The target is a PASTA domain-containing protein from Streptomyces, possibly just one domain of it. The site is a patch of strands and adjoining loops, approached by a helical minibinder of 91 residues.

Target sequence: MSATSDTAAHEVPAPARSDFVVRAPEALPVTVPGVVGKNLQAAQEEARAAGFSFRSSDALGQSRTQATVQDWKVCSQVPAAGMRLATGIGLVLSAVKLEESCP

Starting binder: SLERILRALKSVLERAEDNAKAITRDIRRVFEENGLKEMLKKMSEEEKAKAYSRIFKVVSDTLYDKYGEGNRKLIMDVGSGLSELIIELNQ

Predicted structure:
Amino acid sequence: MSATSDTAAHEVPAPARSDFVVRAPEALPVTVPGVVGKNLQAAQEEARAAGFSFRSSDALGQSRTQATVQDWKVCSQVPAAGMRLATGIGLVLSAVKLEESCP
Amino acid sequence: SLERILRALKSVLERAEDNAKAITRDIRRVFEENGLKEMLKKMSEEEKAKAYSRIFKVVSDTLYDKYGEGNRKLIMDVGSGLSELIIELNQ
């Protein structure tokens, strides 16, 4: 038994914004943070704070699940720290367990 | 034009062997042969950022399409080399 509201009636749109002109977001340069050598949890927080999405992978190529991010450390990042890029680029990180060596 | 560079990058990467240093050298050659550095001198910081993002996207998409999940290390290594090339161009 499920009760869902699936009415497809169109509502009158909310009033247009006032005289303030809303421009399409411009792609402003953002500086890539440096996260190599950091705990993966800290690296993810820094990337998010700088406005970057991120993906991380197992630097040893074993495709292990990184469920507990504080158990991992960053071995490499792309793009490099300090580059100025348009928003919308994701950081790609590689990581190993804290007790492992970066390849 | 930037479009010419992007097409050249795709072509070079589609023919490349899976050697990150060789791929990075091929990318540098495309940049040099098509005058990317001179084009960048005429761009604003916003235009440069957009150009770099498009370059990264073409390189990433092309390598992923060619090698997929089976060679993430190669893609990361080329990405690192590309980052270095772009930093060099801004000097």

The binder meets the site with its fourth and fifth helices. On helix 4, Glu46 and Ala49 rest against target Pro29, Ser53 hydrogen-bonds to the backbone of target Ala86, and Phe56 covers target Val78, Pro79 and Met83. On helix 5, Met76 lies across target Ser76, Val78, Val92 and Leu93, while Ser83 hydrogen-bonds to the backbone of target Ala80.

Every structure and change in binding here is computed, and none has been confirmed by measurement. Mutations are always in the binder, and each trial is compared with the best design so far, the parent sequence.

The first trial evaluates Glu46Asp + Ala49Tyr + Ser83Val, and this binder is predicted to bind more weakly than the parent sequence. It cannot be placed reliably, so its contacts are unknown. Tyrosine may crowd target Pro29 and Leu85, where alanine fitted, and valine has no hydroxyl to offer target Ala80, but the effects cannot be separated.

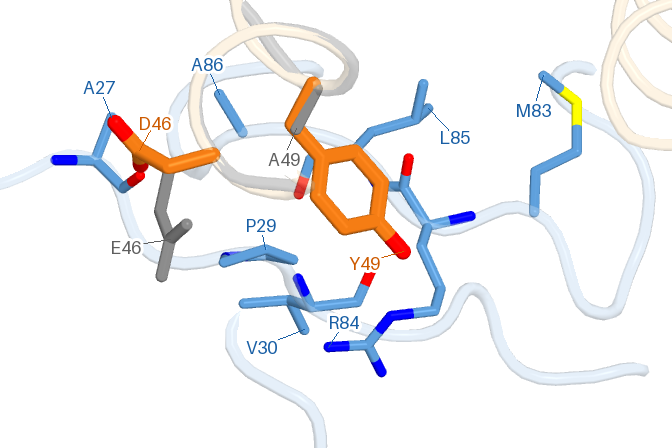
Ala49Tyr and Glu46Asp laid onto the earlier pose near target Pro29 and Leu85, with old side chains gray, new ones orange and target residues blue. Each close-up shows one of several predicted models, with close polar atoms joined by dashes; a bond that most other predictions lack is treated as absent in the text.

A quick pass on Ile87Phe suggests that it hurts predicted binding. The isoleucine on helix 5 leans on target Met83, and with phenylalanine the binding mode becomes uncertain. Both are hydrophobic, so the rigid ring may simply be the wrong shape.

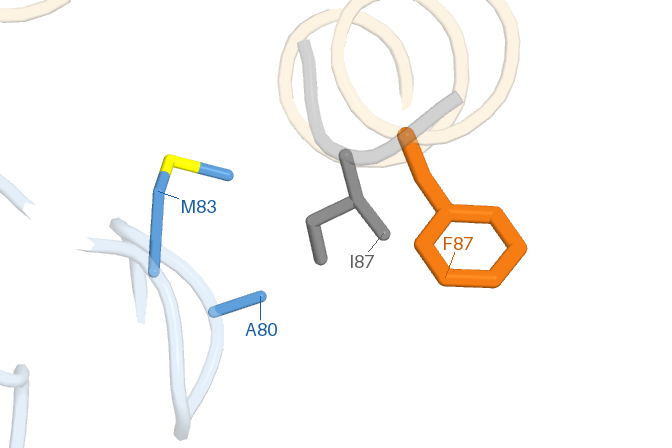
Ile87Phe beside target Ala80 and Met83.

Glu46Asp + Ser60Leu + Ser80Leu makes the binder bind better in the model. Asp46 keeps the contact with target Pro29. Leu60 grazes target Arg55, Gly90 and Val92, where serine had no steady partner, and Leu80 turns a glancing contact with target Val78 into proper packing. Binder Arg72 gains a hydrogen bond and Met76 reaches target Ser94, though binder Tyr52 leaves target Leu85. Covering exposed valines with leucines is a plausible benefit, but credit belongs to the set, and all three mutations are carried forward.

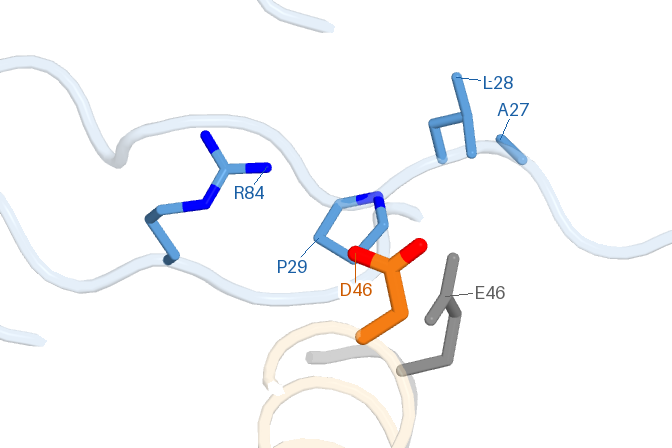
Glu46Asp near target Pro29 and Arg84.

The binder bearing Leu60Val is expected to engage the target less tightly than the parent sequence. Leucine's light contacts with target Arg55, Gly90 and Val92 disappear. Valine is probably too short to reach from helix 4, and it is also a poorer helix former.

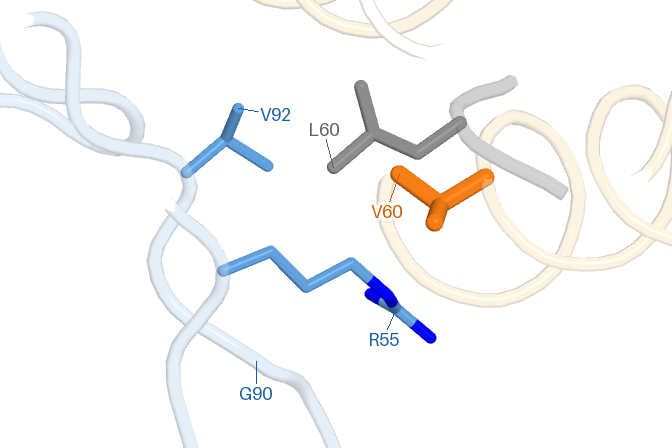
Leu60Val facing target Arg55, Gly90 and Val92.

With Phe56Leu + Leu60Ala + Gly79Val, predicted binding is far weaker, and no dependable complex emerges. The mutations remove the ring covering target Val78, Pro79 and Met83, shorten residue 60, and add bulk where glycine skims target Val78. Any of these could contribute.

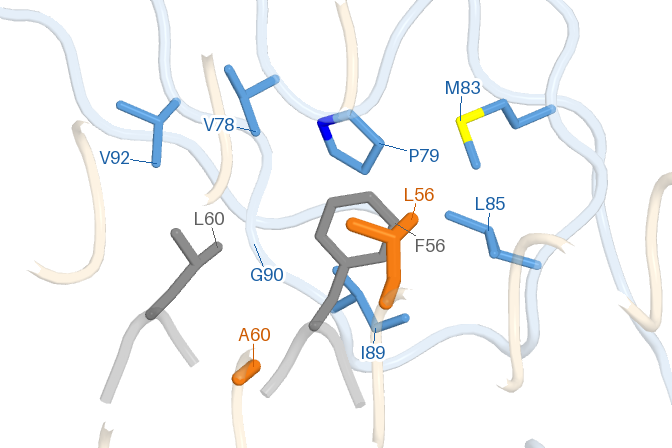
Phe56Leu and Leu60Ala near target Val78, Met83 and Val92.

Tyr64Gly + Gly79Ala + Ser83Ile seems to hurt binding badly in the calculation, which leaves the binder's position unresolved. Glycine removes the helix 4 ring that lies against target Arg55, alanine adds a methyl near target Val78, and isoleucine cannot make serine's hydrogen bond to target Ala80. No single cause is isolated.

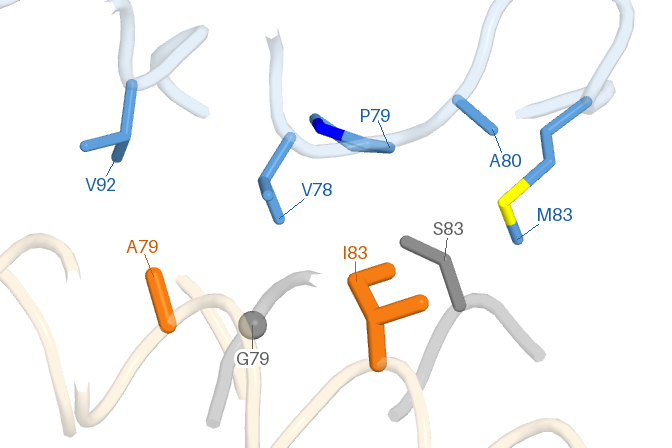
Ser83Ile and Gly79Ala near target Val78, Ala80 and Met83.

Tyr64Gln + Arg72Phe + Gly79Ser makes the modelled binding much worse. In the parent sequence, Tyr64 rests on target Arg55, Arg72 hydrogen-bonds to the backbone of target Ser56 and leans on Ser57, and Gly79 sits close to target Val78. Without a trustworthy structure of the variant, the damage cannot be traced to one of them.

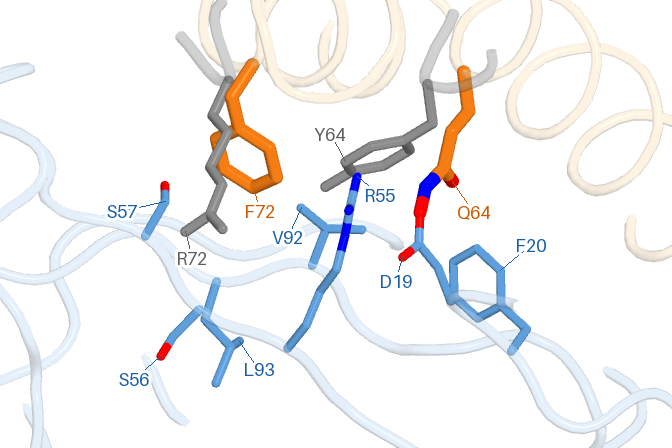
Arg72Phe and Tyr64Gln near target Arg55, Ser56 and Ser57.

The binder carrying Lys50Arg + Tyr64Lys + Met76Arg is predicted to engage far less tightly, and it finds no convincing placement. Lys50 only brushes target Glu26 and Ala86, so the other mutations are likelier suspects. One puts a positive charge beside target Arg55, and the other puts one where methionine covers target Val78, Val92 and Leu93.

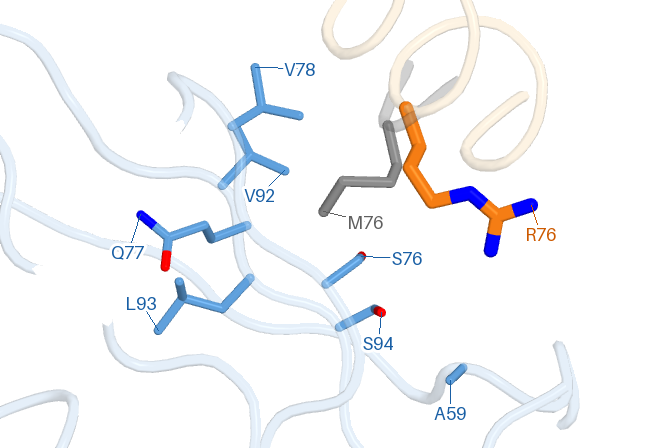
Met76Arg among target Ser76, Val78, Val92, Leu93 and Ser94.

Evaluating Leu60Gln gives a binder predicted to bind far more weakly than the parent sequence, with no reliable orientation on the target. Glutamine has the length that valine lacks, but it would bring a polar amide toward target Val92. Together, these variants suggest that position 60 benefits from both reach and hydrophobicity.

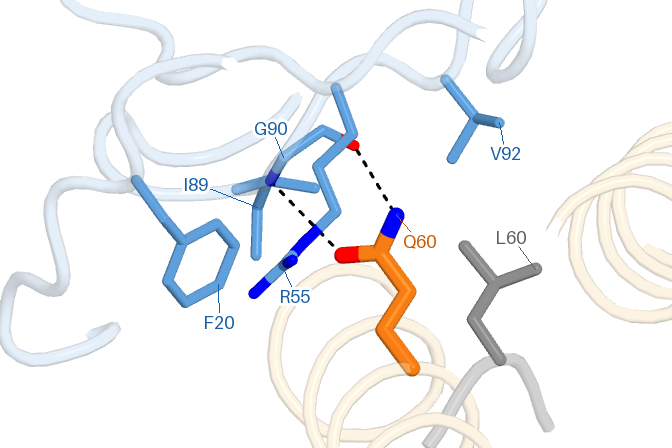
Leu60Gln near target Arg55, Gly90 and Val92.

Arg72Gly seems to help predicted binding greatly. Arginine's hydrogen bond to target Ser56 is lost, and glycine only grazes target Ser57. Elsewhere, binder Glu69 forms a salt bridge with target Arg55, and Met76 extends its contact to target Gln77. Removing a bulky positive side chain near target Arg55 may let helix 5 settle better, outweighing the hydrogen bond. Gly72 joins the parent sequence.

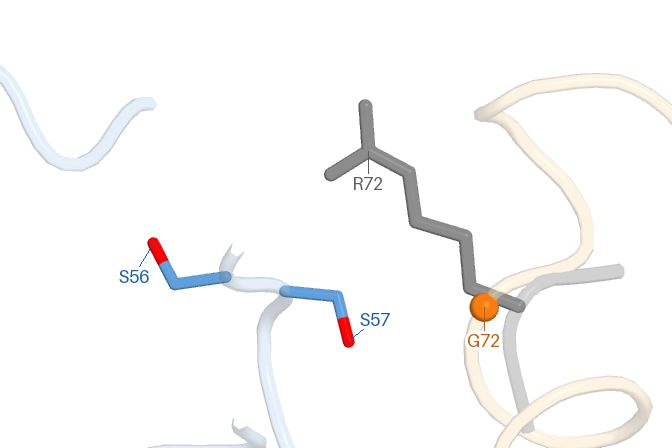
Arg72Gly beside target Ser56 and Ser57.

Ala49Ile + Ser53Gly + Phe56Gly makes the binder bind much worse by prediction, and its placement becomes doubtful. Isoleucine adds bulk against target Pro29 and Leu85, while the glycines remove the hydroxyl bonded to target Ala86 and the ring over target Val78, Pro79, Met83 and Leu85. They could also loosen helix 4 itself.

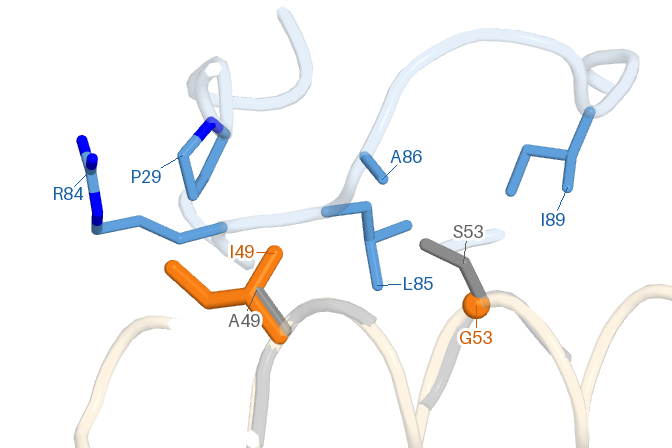
Ala49Ile and Ser53Gly laid onto the earlier pose near target Pro29, Leu85 and Ala86.

The binder bearing Ser83Gln is expected to engage more tightly than the parent sequence. By this stage, serine only brushes the target around Ala80. Glutamine restores the hydrogen bond to that residue's backbone and nestles against it and target Met83, probably because it is longer yet still polar. Binder Asp61 replaces Glu69 as the partner of target Arg55, while binder Ala49 loses target Leu85 and binder Ile86 loses target Met83. Gln83 is kept.

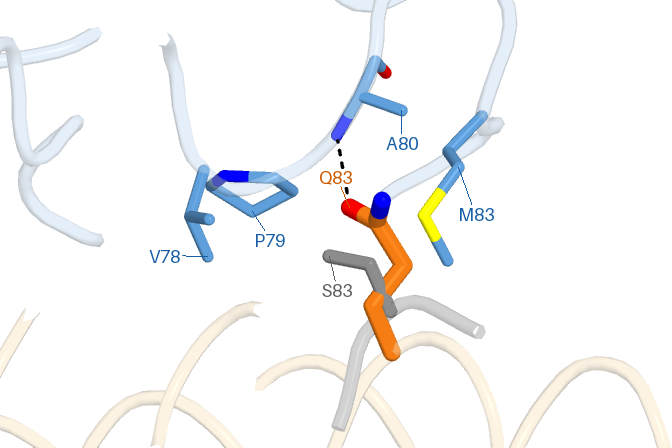
Ser83Gln near target Pro79, Ala80 and Met83.

With Gly79Thr, computed binding is weaker than for the parent sequence. Threonine makes fuller contact with target Val78 than glycine does, and the salt bridge to target Arg55 switches from binder Asp61 to Glu69. The extra contact brings no benefit, perhaps because a side chain here nudges helix 5 out of place. That would fit the earlier valine, alanine and serine variants, though each carried other mutations.

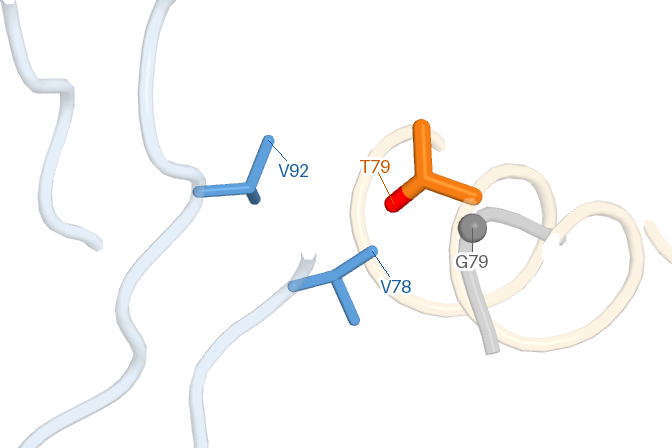
Gly79Thr near target Val78 and Val92.

A quick look at Asp61Trp indicates a large drop in predicted binding. Tryptophan lies against target Arg55 and Gly90, but the aspartate's salt bridge to that arginine is gone. The likely reading is that a bulky ring is a poor substitute for a complementary charge here.

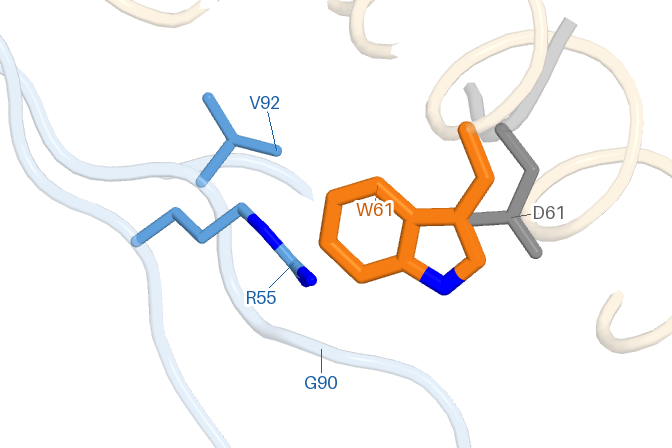
Asp61Trp near target Arg55, Gly90 and Val92.

Tyr64Leu makes the binder bind worse in the model. Leucine still touches target Arg55, while binder Gln83 loses contact with target Met83. A flat aromatic ring can stack against arginine's charged group in a way leucine cannot, which may explain the difference.

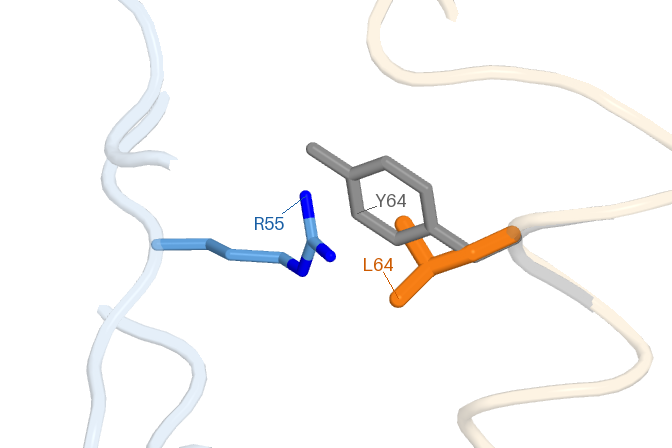
Tyr64Leu beside target Arg55, with the old binder laid onto the new pose.

The binder bearing Lys50Arg is predicted to engage about as tightly as the parent sequence. Either residue forms a salt bridge with target Glu26, so the shared positive charge appears to suffice. Binder Asp46 gains a salt bridge to target Arg84, and binder Lys57 settles on target Ile89, without a clear payoff. Lys50 stays.

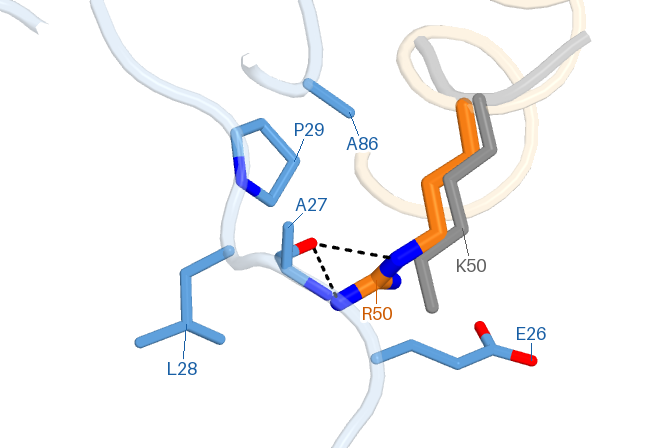
Lys50Arg near target Glu26, Ala27 and Ala86.

Evaluated alone, Tyr64Lys is predicted to bind more weakly than the parent sequence. Lysine still lies along target Arg55, but binder Asp61 loses its salt bridge and Gln83 loses target Met83. Like charges may repel, although the leucine result suggests that losing the ring is costly in itself.

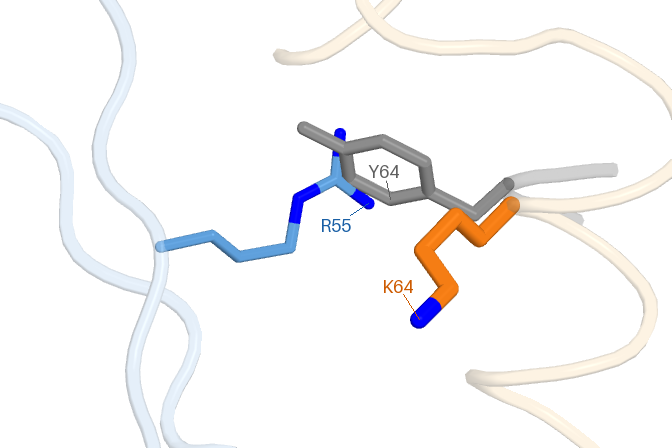
Tyr64Lys beside target Arg55.

Lys57Thr + Asp61Ser + Leu80Met seems to hurt binding in the prediction. Threonine brushes target Ile89 as lysine did, and methionine keeps leucine's contact with target Val78. Serine, however, has no lasting contact, and binder Gln83 slips off target Met83. The missing salt bridge to target Arg55 is a reasonable suspect, consistent with Asp61Trp, but it is not isolated here.

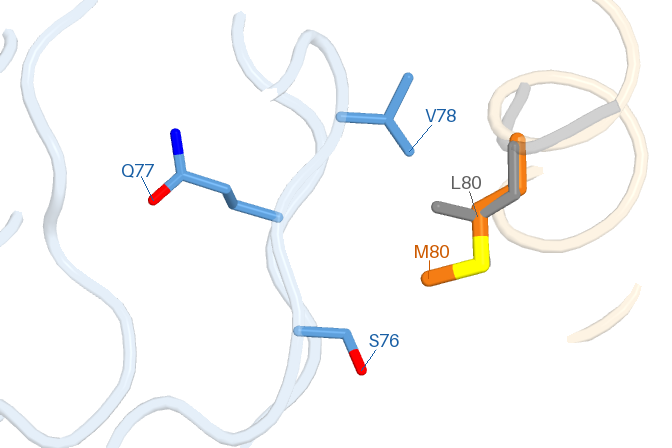
Leu80Met near target Ser76, Gln77 and Val78.

Leu74Phe leaves predicted binding about the same. Neither side chain on this part of helix 5 touches the target consistently. Target Arg55 trades binder Asp61 for Glu69, suggesting that either acid can serve. Leu74 stays.

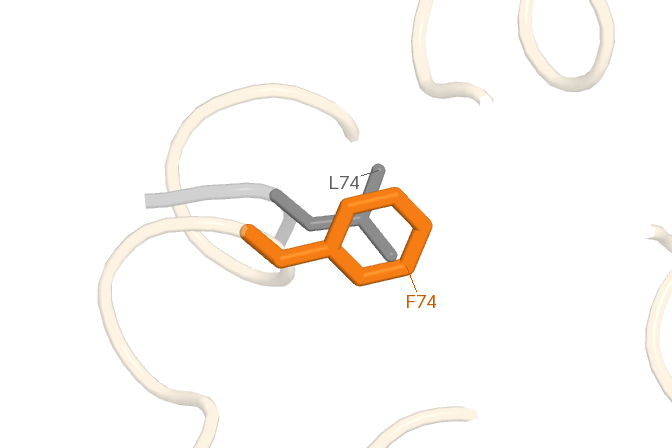
Leu74Phe, with no target residue close enough to be drawn.

The best design overall is the start plus Glu46Asp + Ser60Leu + Arg72Gly + Ser80Leu + Ser83Gln. It is predicted to bind far better than the starting binder, with a confidently modelled interface.

Final binder: SLERILRALKSVLERAEDNAKAITRDIRRVFEENGLKEMLKKMSEDEKAKAYSRIFKVVLDTLYDKYGEGNGKLIMDVGLGLQELIIELNQ

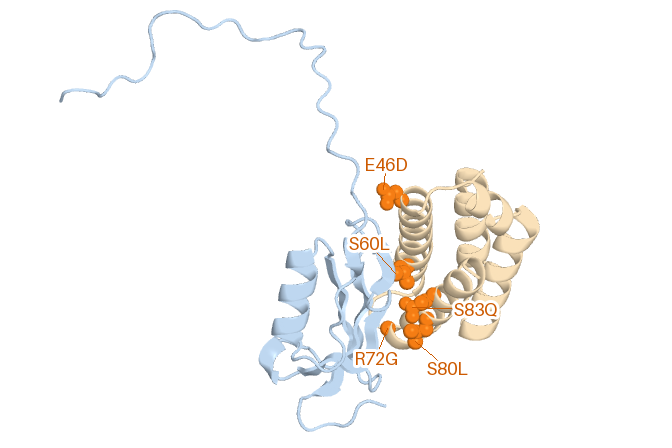
The whole final complex, with the target pale blue, the binder pale orange and side chains that differ from the start as orange spheres.

For this target, the predictions favor hydrophobic cover over the surface around its Val78, Met83 and Val92, supplied by binder Phe56, Leu60, Met76 and Leu80. Leucine at binder position 60 has the most direct support, since both a shorter and a polar replacement do worse. The case for the others rests on contacts and combined mutations.

Around that core, the models favor specific partners. Target Arg55 suits an aromatic ring at binder position 64 and a nearby acid, here Asp61. Target Glu26 pairs with either lysine or arginine at binder position 50. The backbones of target Ala80 and Ala86 take hydrogen bonds from binder Gln83 and Ser53, while binder Asp46 and Ala49 rest against target Pro29.

Of the residues tried, the predictions favor glycine at binder positions 72 and 79, which seem to need clearance. They argue against large rings at binder positions 61 and 87, against extra positive charge near target Arg55, and against assuming that an added contact will improve predicted binding.